Q: The site in question is on a plasmid stabilization protein from unclassified *Novosphingobium*. What chemical problem does it pose for a binder?

A: It is a mixed surface. Greasy side chains lie between helices and a strand, with acids and bases scattered around them. A binder has to cover the greasy part while placing each charge near an opposite one, not a like one. Everything said here about structure or binding comes from a structure prediction model; none of it has been measured in an assay.

Q: The binder is a nanobody, numbered sequentially along the chain shown. An edit joins the reference only when the variant is predicted to be better. These are the two sequences.

Target: MHEVRISRQAQADLEEIQLRSLTEFGAPTTRAFMAGFDDIFARLKMYPLVGRVRPEYGRNVRSCLRAPYLVLYRFEADIVSIQRILHSSRRTEPLGKGEP

Starting binder, the first reference: QVQLQESGGGLVQAGGSLRLSCAASEHKFIAYTLGWFRQAPGKEREFVAAINVFSGSTYYADSVKGRFTISRDNAKRTQYLQMSSLKPEDTAVYYCAASGSVDGPTDEKRYDYWGQGTQVTVSS

Here is the predicted structure of the unmutated complex.
Amino acid sequence: MHEVRISRQAQADLEEIQLRSLTEFGAPTTRAFMAGFDDIFARLKMYPLVGRVRPEYGRNVRSCLRAPYLVLYRFEADIVSIQRILHSSRRTEPLGKGEP
Amino acid sequence: QVQLQESGGGLVQAGGSLRLSCAASEHKFIAYTLGWFRQAPGKEREFVAAINVFSGSTYYADSVKGRFTISRDNAKRTQYLQMSSLKPEDTAVYYCAASGSVDGPTDEKRYDYWGQGTQVTVSS
């Protein structure tokens, strides 16, 4: 099994998603939705190469979809680093070199 | 630089209650897992409690289950440790900590940021 770490920027992304979901759907729905990200992270812990290769976002970048959000991560040195969690409608730019 | 600051420590009689608070030096500081650890004189630091910031899942050391409750106020970005039914063996310096790791909430090596600690003393 591999370590999964959430970068500071991805942690901020998760908070923004949580606050938006709370406003729109309330606490029970939000708890369930946010737990779905934990399921993705658990899957990446076991299968770090399962995500679609995304060279347009940078070296070793892969993605998993949790609609409407795209989870961008790198897998290097046996560590899965979650870089960003972006709404799929957002304009895409390559990830910077700032890691967690 | 992010620094965590505990507050709420002090002297309390056995059987009493105390609530510890922890806040980060940056108002926008976010973590994935927030935890409390404690260190009694002459002992190694040990895990007390942790909470997943987003799902709300909680974890407790066996020695505090049923007596301590960890929580987080998302609006204030502040975590709390409510301690009840305190015993002299709960006497320790309590540290808050924060981690970006999704695993190992009981493993202090997974925590990236630490507070300076607050003394809790439980008298008999």

Begin in CDR3 with D112A. Binder D112 forms a salt bridge with target R5. Does D112A leave binding unchanged?

A: Yes, roughly unchanged, by prediction. A112 makes no steady contact with the target, so the lost salt bridge seems to have been worth little, perhaps because water serves exposed charges nearly as well. The reference stays as it was.

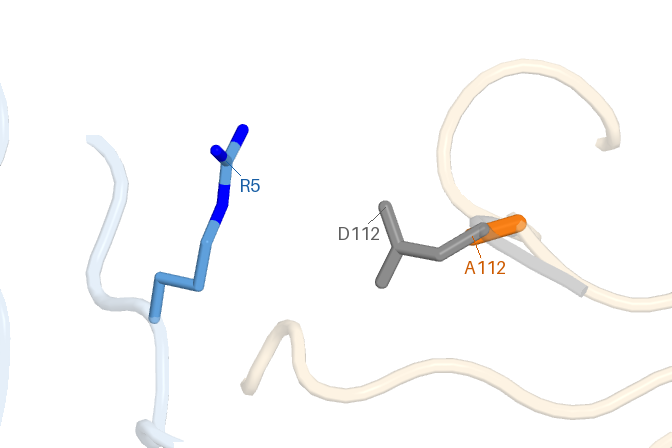
D112A in close-up, with the old side chain in gray, the new one in orange and target R5 in blue. Throughout, dashed lines are the polar contacts of just the one model drawn; the text counts only contacts that most of the models share.

Q: Next, two CDR3 edits together: S101D and D103E. Binder S101 only grazes target E3, V4 and R5, while D103 packs against K45 and pairs with its charge. Rate the pair as a modification to the binder's binding.

A: Harmful, most likely; the model predicts weaker binding. E103 keeps both contacts with K45, but D101 puts a negative charge near target E3, also negative. Binder I30 also shifts its packing from Q11 and E15 to R8. Repulsion at E3 is a plausible cause, though the pair doesn't separate the two edits.

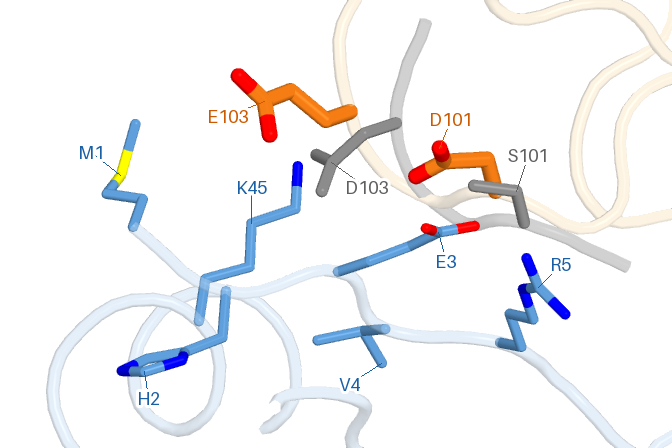
S101D and D103E in close-up, with target residues M1, H2, E3, V4, R5 and K45.

Q: Now CDR1 and Y32K. Binder Y32 packs on target I6, L14 and F41 and hydrogen-bonds to D38. Rate Y32K as positive, negative, or null for affinity.

A: Negative, most likely, and by a large predicted margin. The model no longer settles on a way for the binder to sit, so K32 has no contacts worth reading. Lysine offers a charge where the tyrosine ring had greasy neighbors, which probably explains much of the loss.

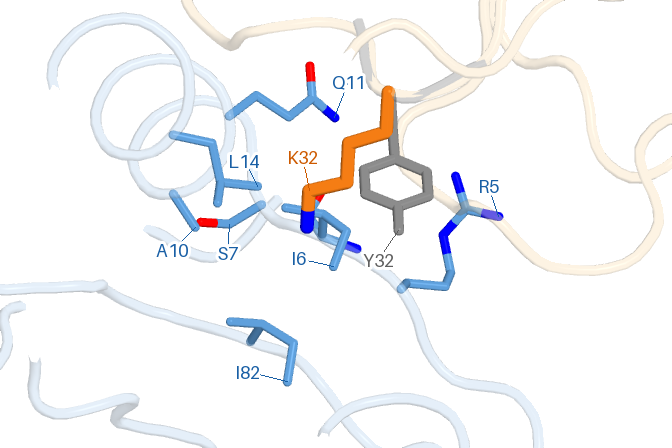
Y32K laid onto the earlier design's pose, with target residues R5, I6, S7, A10, Q11, L14 and I82.

Q: Consider I30D in CDR1 with D103E in CDR3. Binder I30 packs on target Q11 and E15; D103 packs on K45 and forms a salt bridge with it. Does the pair leave binding intact?

A: No, it is predicted to impair binding badly, and the binder's placement becomes uncertain. I30D puts an acid where the side chain had lain against target E15, so charge repulsion is a reasonable suspect. The pair alone can't assign the blame.

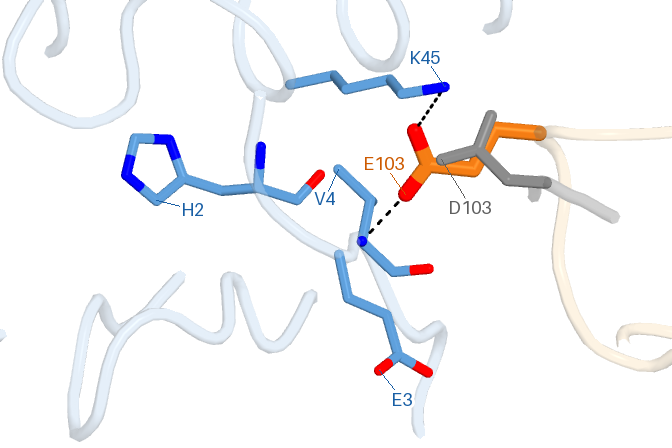
D103E in close-up, with target residues H2, E3, V4 and K45.

Q: Stay at that CDR1 position with I30V alone. The isoleucine touches target Q11 and E15. How would you describe the impact of I30V on binding?

A: Positive, most likely, by a plain predicted margin. V30 packs on the same two residues, and neighboring Y32 now also packs on Q11 and hydrogen-bonds to it through its backbone. Valine is slightly smaller, which may let the loop settle closer. I30V joins the reference.

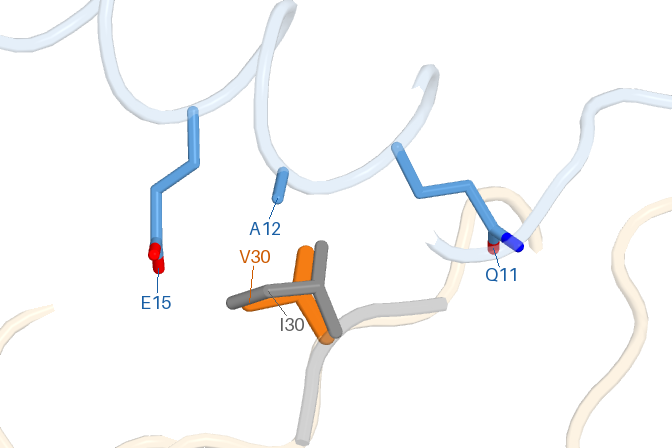
I30V in close-up, with target residues Q11, A12 and E15.

Q: From that new reference, consider V30R with D103Q. Binder V30 packs on target Q11 and E15; D103 packs on and pairs with K45. Does the pair raise, lower, or preserve binding to the target?

A: Lowers it, according to the model. R30 gains a salt bridge with E15 and packs on Q11 and A12. Q103 hydrogen-bonds to the backbone of H2 and V4 and packs on E3 and K45, but it has no charge to pair with K45. Elsewhere, binder E26 loses its salt bridge with R8, and Y32 loses its contacts with Q11. Those losses may outweigh the gains, whichever edit causes them.

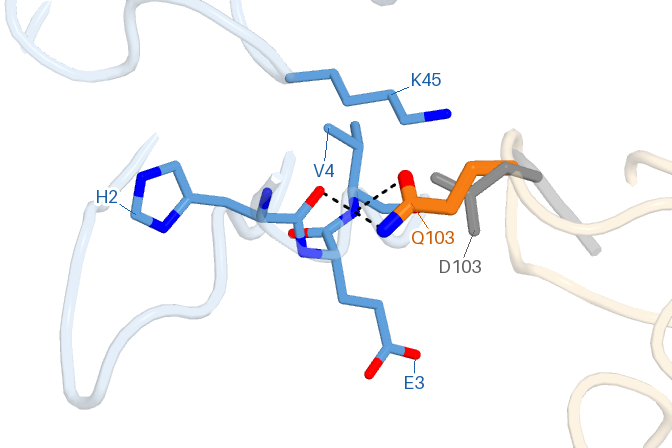
D103Q in close-up, with target residues H2, E3, V4 and K45.

Q: Next, E26N in CDR1 and F54S in CDR2. Binder E26 forms a salt bridge with target R8, and F54 packs on L14, E15, Q18 and M34. Does this variant leave binding unchanged?

A: No, binding is predicted to fall steeply, with no dependable placement for the binder. Asparagine can't supply the negative charge, and serine is too small to cover what phenylalanine covered. Either loss could matter; the variant doesn't say which dominates.

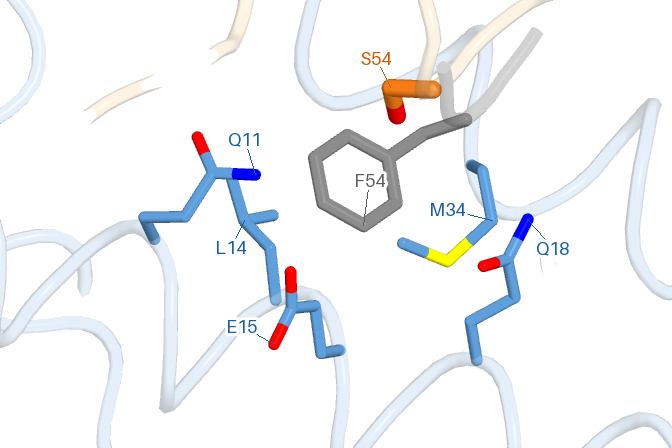
F54S in close-up, with target residues Q11, L14, E15, Q18 and M34.

Q: Try S55A in CDR2 with G100Y in CDR3. Binder S55 packs on target A35, and G100 pairs backbone to backbone with I6. Rate the pair as a modification to binding.

A: Harmful, most likely, in the model's ranking. A55 still packs on A35. Y100 keeps the backbone pairing and adds packing on R8 and Q11, yet V30 loses E15 and Y32 loses its packing on Q11. The large new side chain may crowd its neighbors, though the edits were not tested apart.

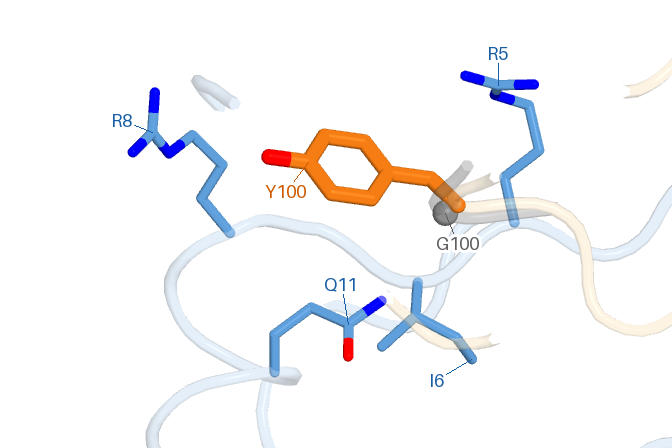
G100Y in close-up, with target residues R5, I6, R8 and Q11.

Q: Two CDR1 edits now: E26M and A31D. Binder E26 forms a salt bridge with target R8, while A31 only just reaches Q11. Rate the pair as positive, negative, or null for affinity.

A: Negative, most likely, with a large predicted drop and no reliable pose. Methionine can't replace the charge facing R8, and A31D adds a new charge beside it. Without a trusted pose, the contacts can't show which edit does the damage.

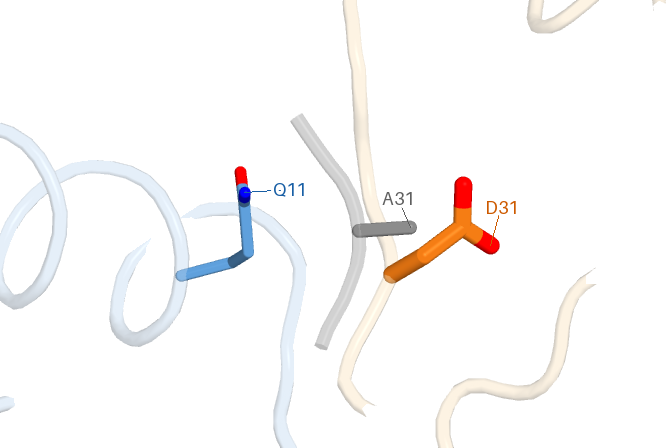
A31D in close-up, with target residue Q11.

Q: Return to Y32 with Y32Q. In the current reference, the tyrosine packs on target I6, Q11, L14 and F41, and hydrogen-bonds to D38 and, through its backbone, to Q11. Does Y32Q leave binding intact?

A: No, it is predicted to impair binding severely, and the model can't place the binder with confidence. Glutamine is polar but uncharged, so charge can't be the whole problem at this position. The missing aromatic ring is the likelier common factor with Y32K.

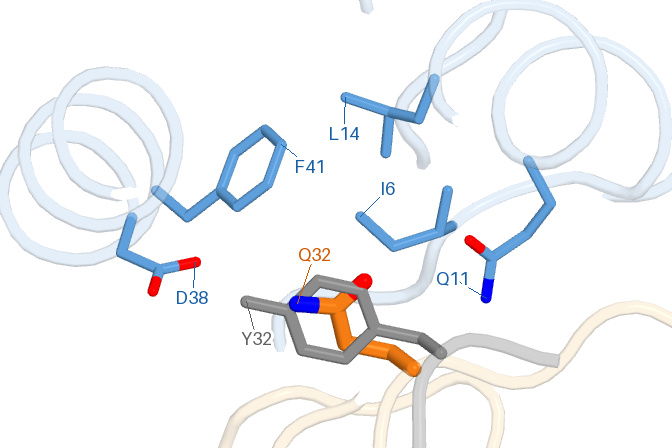
Y32Q in close-up, with target residues I6, Q11, L14, D38 and F41.

Q: Now F54H in CDR2 with G100V in CDR3. Binder F54 packs on target L14, E15, Q18 and M34; G100 pairs through its backbone with I6. How would you describe the impact on binding?

A: Negative, most likely, and strongly so in the prediction, which gives no trustworthy pose. Histidine is more polar than phenylalanine, and valine adds bulk where glycine had none. Both are possible causes, and neither is isolated.

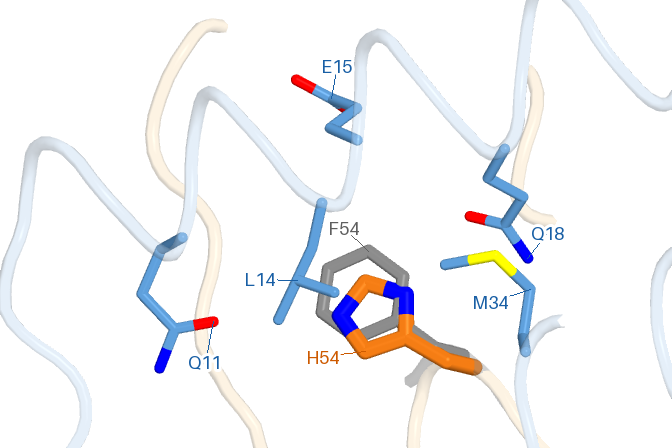
F54H in close-up, with target residues Q11, L14, E15, Q18 and M34.

Q: Consider A31G in CDR1 with V102W in CDR3. Binder A31 scarcely contacts target Q11. V102 pairs backbone to backbone with V4 and packs on V4, I6 and F41. Does the pair raise, lower, or preserve binding?

A: Raises it, by a plain predicted margin. W102 keeps the V102 contacts, extends its packing to A42 and K45, and hydrogen-bonds to D38. G31 makes a backbone hydrogen bond to Q11, while Y32 gives up its own contacts there. Tryptophan's larger aromatic surface is a likely contributor, but the pair shares the credit. Both edits join the reference.

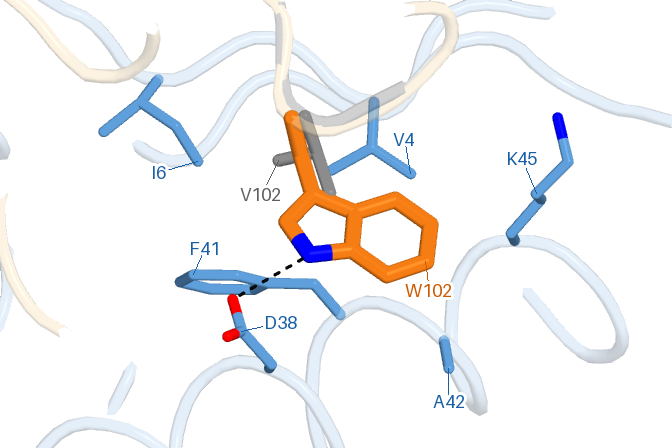
V102W in close-up, with target residues V4, I6, D38, F41, A42 and K45.

Q: Against this updated reference, take G100L alone. Binder G100 still pairs through its backbone with target I6. Does G100L leave binding unchanged?

A: No, binding is predicted to go down sharply, and the pose is lost. With a single edit, the effect belongs to leucine: its bulky, greasy side chain seems not to fit here.

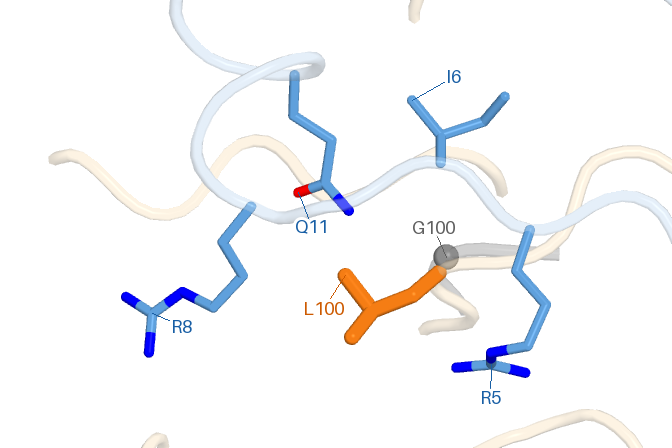
G100L laid onto the earlier design's pose, with target residues R5, I6, R8 and Q11.

Q: Next, Y32P in CDR1 with F54Y in CDR2. Binder Y32 packs on target I6, L14 and F41 and hydrogen-bonds to D38; F54 packs on L14, E15, Q18 and M34. Rate the pair as a modification to binding.

A: Harmful, most likely, as modeled. P32 touches only I6. Y54 packs on Q11, L14 and E15, and hydrogen-bonds to the backbone of Q11. Binder F29 and S101 pick up some packing, but E26 loses R8 and V30 loses Q11 and E15. Proline has no aromatic ring to cover the greasy patch, which may be the main cost, though F54Y is not tested alone.

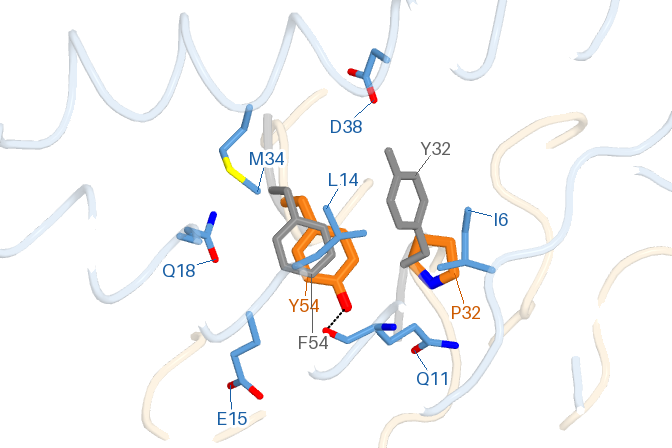
Y32P and F54Y in close-up, with target residues I6, Q11, L14, E15, Q18, M34 and D38.

Q: Back to CDR3 with G100D. The glycine's contact is its backbone pairing with target I6. Rate G100D as positive, negative, or null for affinity.

A: Null, most likely; the model ranks it about level. D100 keeps the backbone pairing, adds a salt bridge with R5 and a hydrogen bond to Q11, and F29 packs on R8. The contacts don't explain why these additions bring no predicted gain. The reference is unchanged.

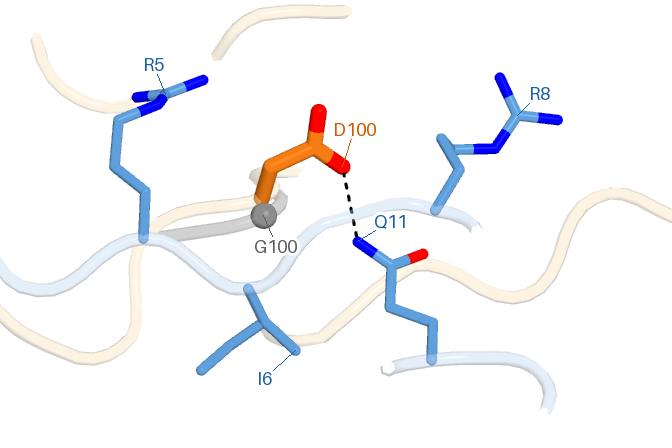
G100D in close-up, with target residues R5, I6, R8 and Q11.

Q: Test S101D by itself. In this reference, binder S101 hydrogen-bonds to target E3. Does S101D leave binding intact?

A: No, it is predicted to impair binding. D101 sets a negative charge close to E3 in place of that hydrogen bond, so repulsion is the likely reason. Here no second edit clouds the reading.

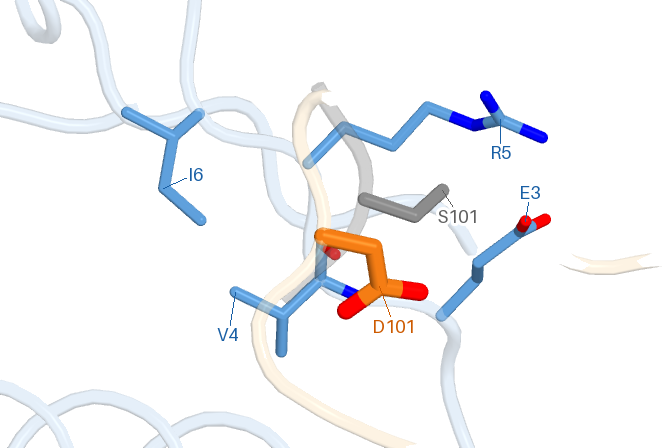
S101D in close-up, with target residues E3, V4, R5 and I6.

Q: Repeat Y32K, now with W102 nearby in the binder. Y32 still packs on target I6, L14 and F41 and hydrogen-bonds to D38. How would you describe the impact?

A: Negative, most likely, and again large in the prediction, with no dependable pose. The added tryptophan doesn't make up for the lost tyrosine. Lysine still lacks the ring that suits these greasy neighbors.

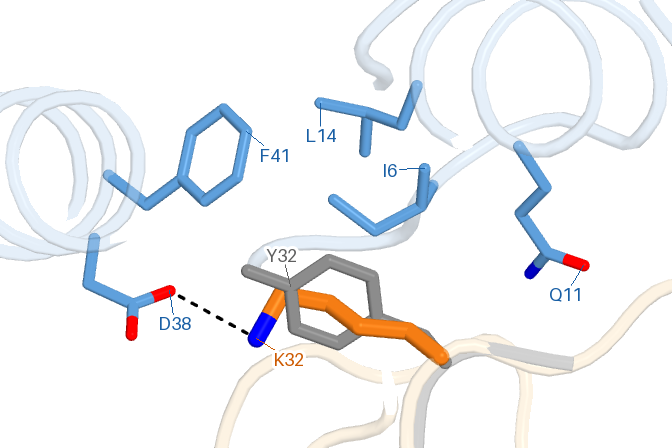
Y32K in close-up, with target residues I6, Q11, L14, D38 and F41.

Q: Consider G31A, which reverses one earlier CDR1 edit. Binder G31 makes a backbone hydrogen bond to target Q11. Does G31A raise, lower, or preserve binding?

A: Lowers it, by prediction. A31 barely meets Q11, although Y32 gains a backbone hydrogen bond there. Even one extra methyl group seems unwelcome, so glycine appears to earn its place in this reference.

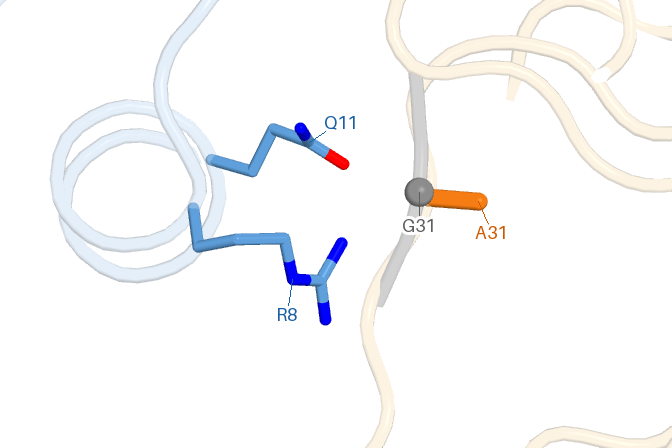
G31A in close-up, with target residues R8 and Q11.

Q: Now G100A with R110Y, both in CDR3. Binder G100 pairs through its backbone with target I6. R110 packs on E3 but also sits near the like charge of K45. Does the pair leave binding unchanged?

A: No, binding is predicted to go up by a plain margin. A100 keeps the backbone pairing, and Y110 still packs on E3 without a positive charge facing K45. V53 gains a backbone hydrogen bond to Q18, and D103 packs on E3 despite their like charges. Relief near K45 may help, but the edits are not separated. Both join the reference.

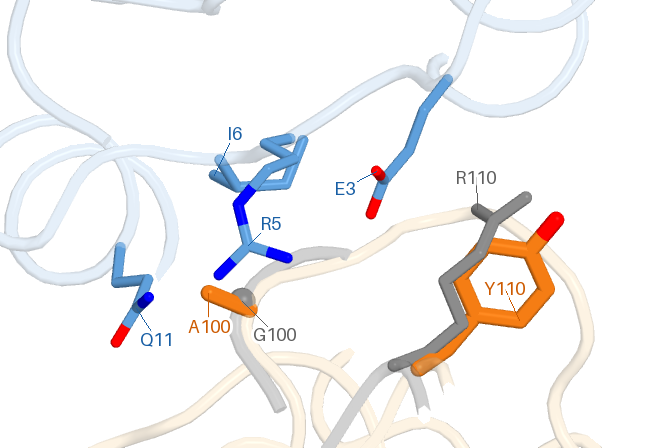
G100A and R110Y in close-up, with target residues E3, R5, I6 and Q11.

Q: Which design is the overall best, and what does it carry?

A: This last reference is. It carries I30V, A31G, G100A, V102W and R110Y, and is predicted to bind far better than the starting binder.

Final binder: QVQLQESGGGLVQAGGSLRLSCAASEHKFVGYTLGWFRQAPGKEREFVAAINVFSGSTYYADSVKGRFTISRDNAKRTQYLQMSSLKPEDTAVYYCAASASWDGPTDEKYYDYWGQGTQVTVSS

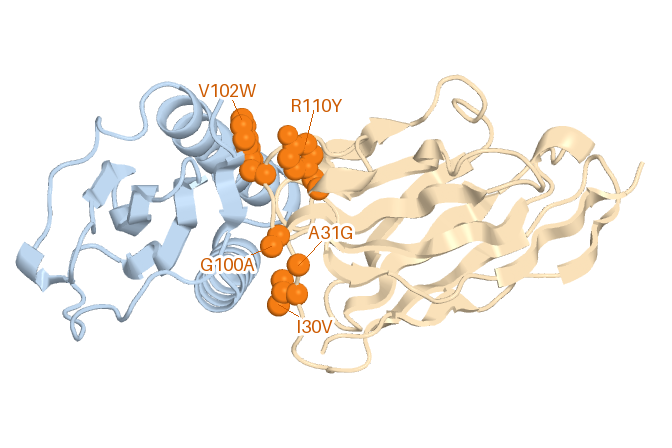
The whole final complex, with the target in pale blue, the binder in pale orange and the side chains that differ from the start as orange spheres.

Q: So what does this target want from a binder?

A: The predictions favor an aromatic core. Keep Y32 against target I6, L14, F41 and D38: lysine and glutamine each fail there alone, and proline fares badly in a pair. W102 suits the neighboring surface, though its gain came with A31G. F54 probably wants to stay large and aromatic, but its replacements were never tested alone.

Around that core, keep position 30 small and greasy, with valine favored over isoleucine, and keep glycine at 31. At 100, alanine came through in a winning pair and aspartate was neutral, while leucine alone was very costly. Avoid an acid at 101, near target E3. Retaining E26 opposite R8 and D103 opposite K45 looks prudent, though neither was isolated. Tyrosine at 110 is favored only as part of its pair. The D112 salt bridge with R5 looked dispensable in the starting binder, a reminder that a visible contact isn't always a valuable one.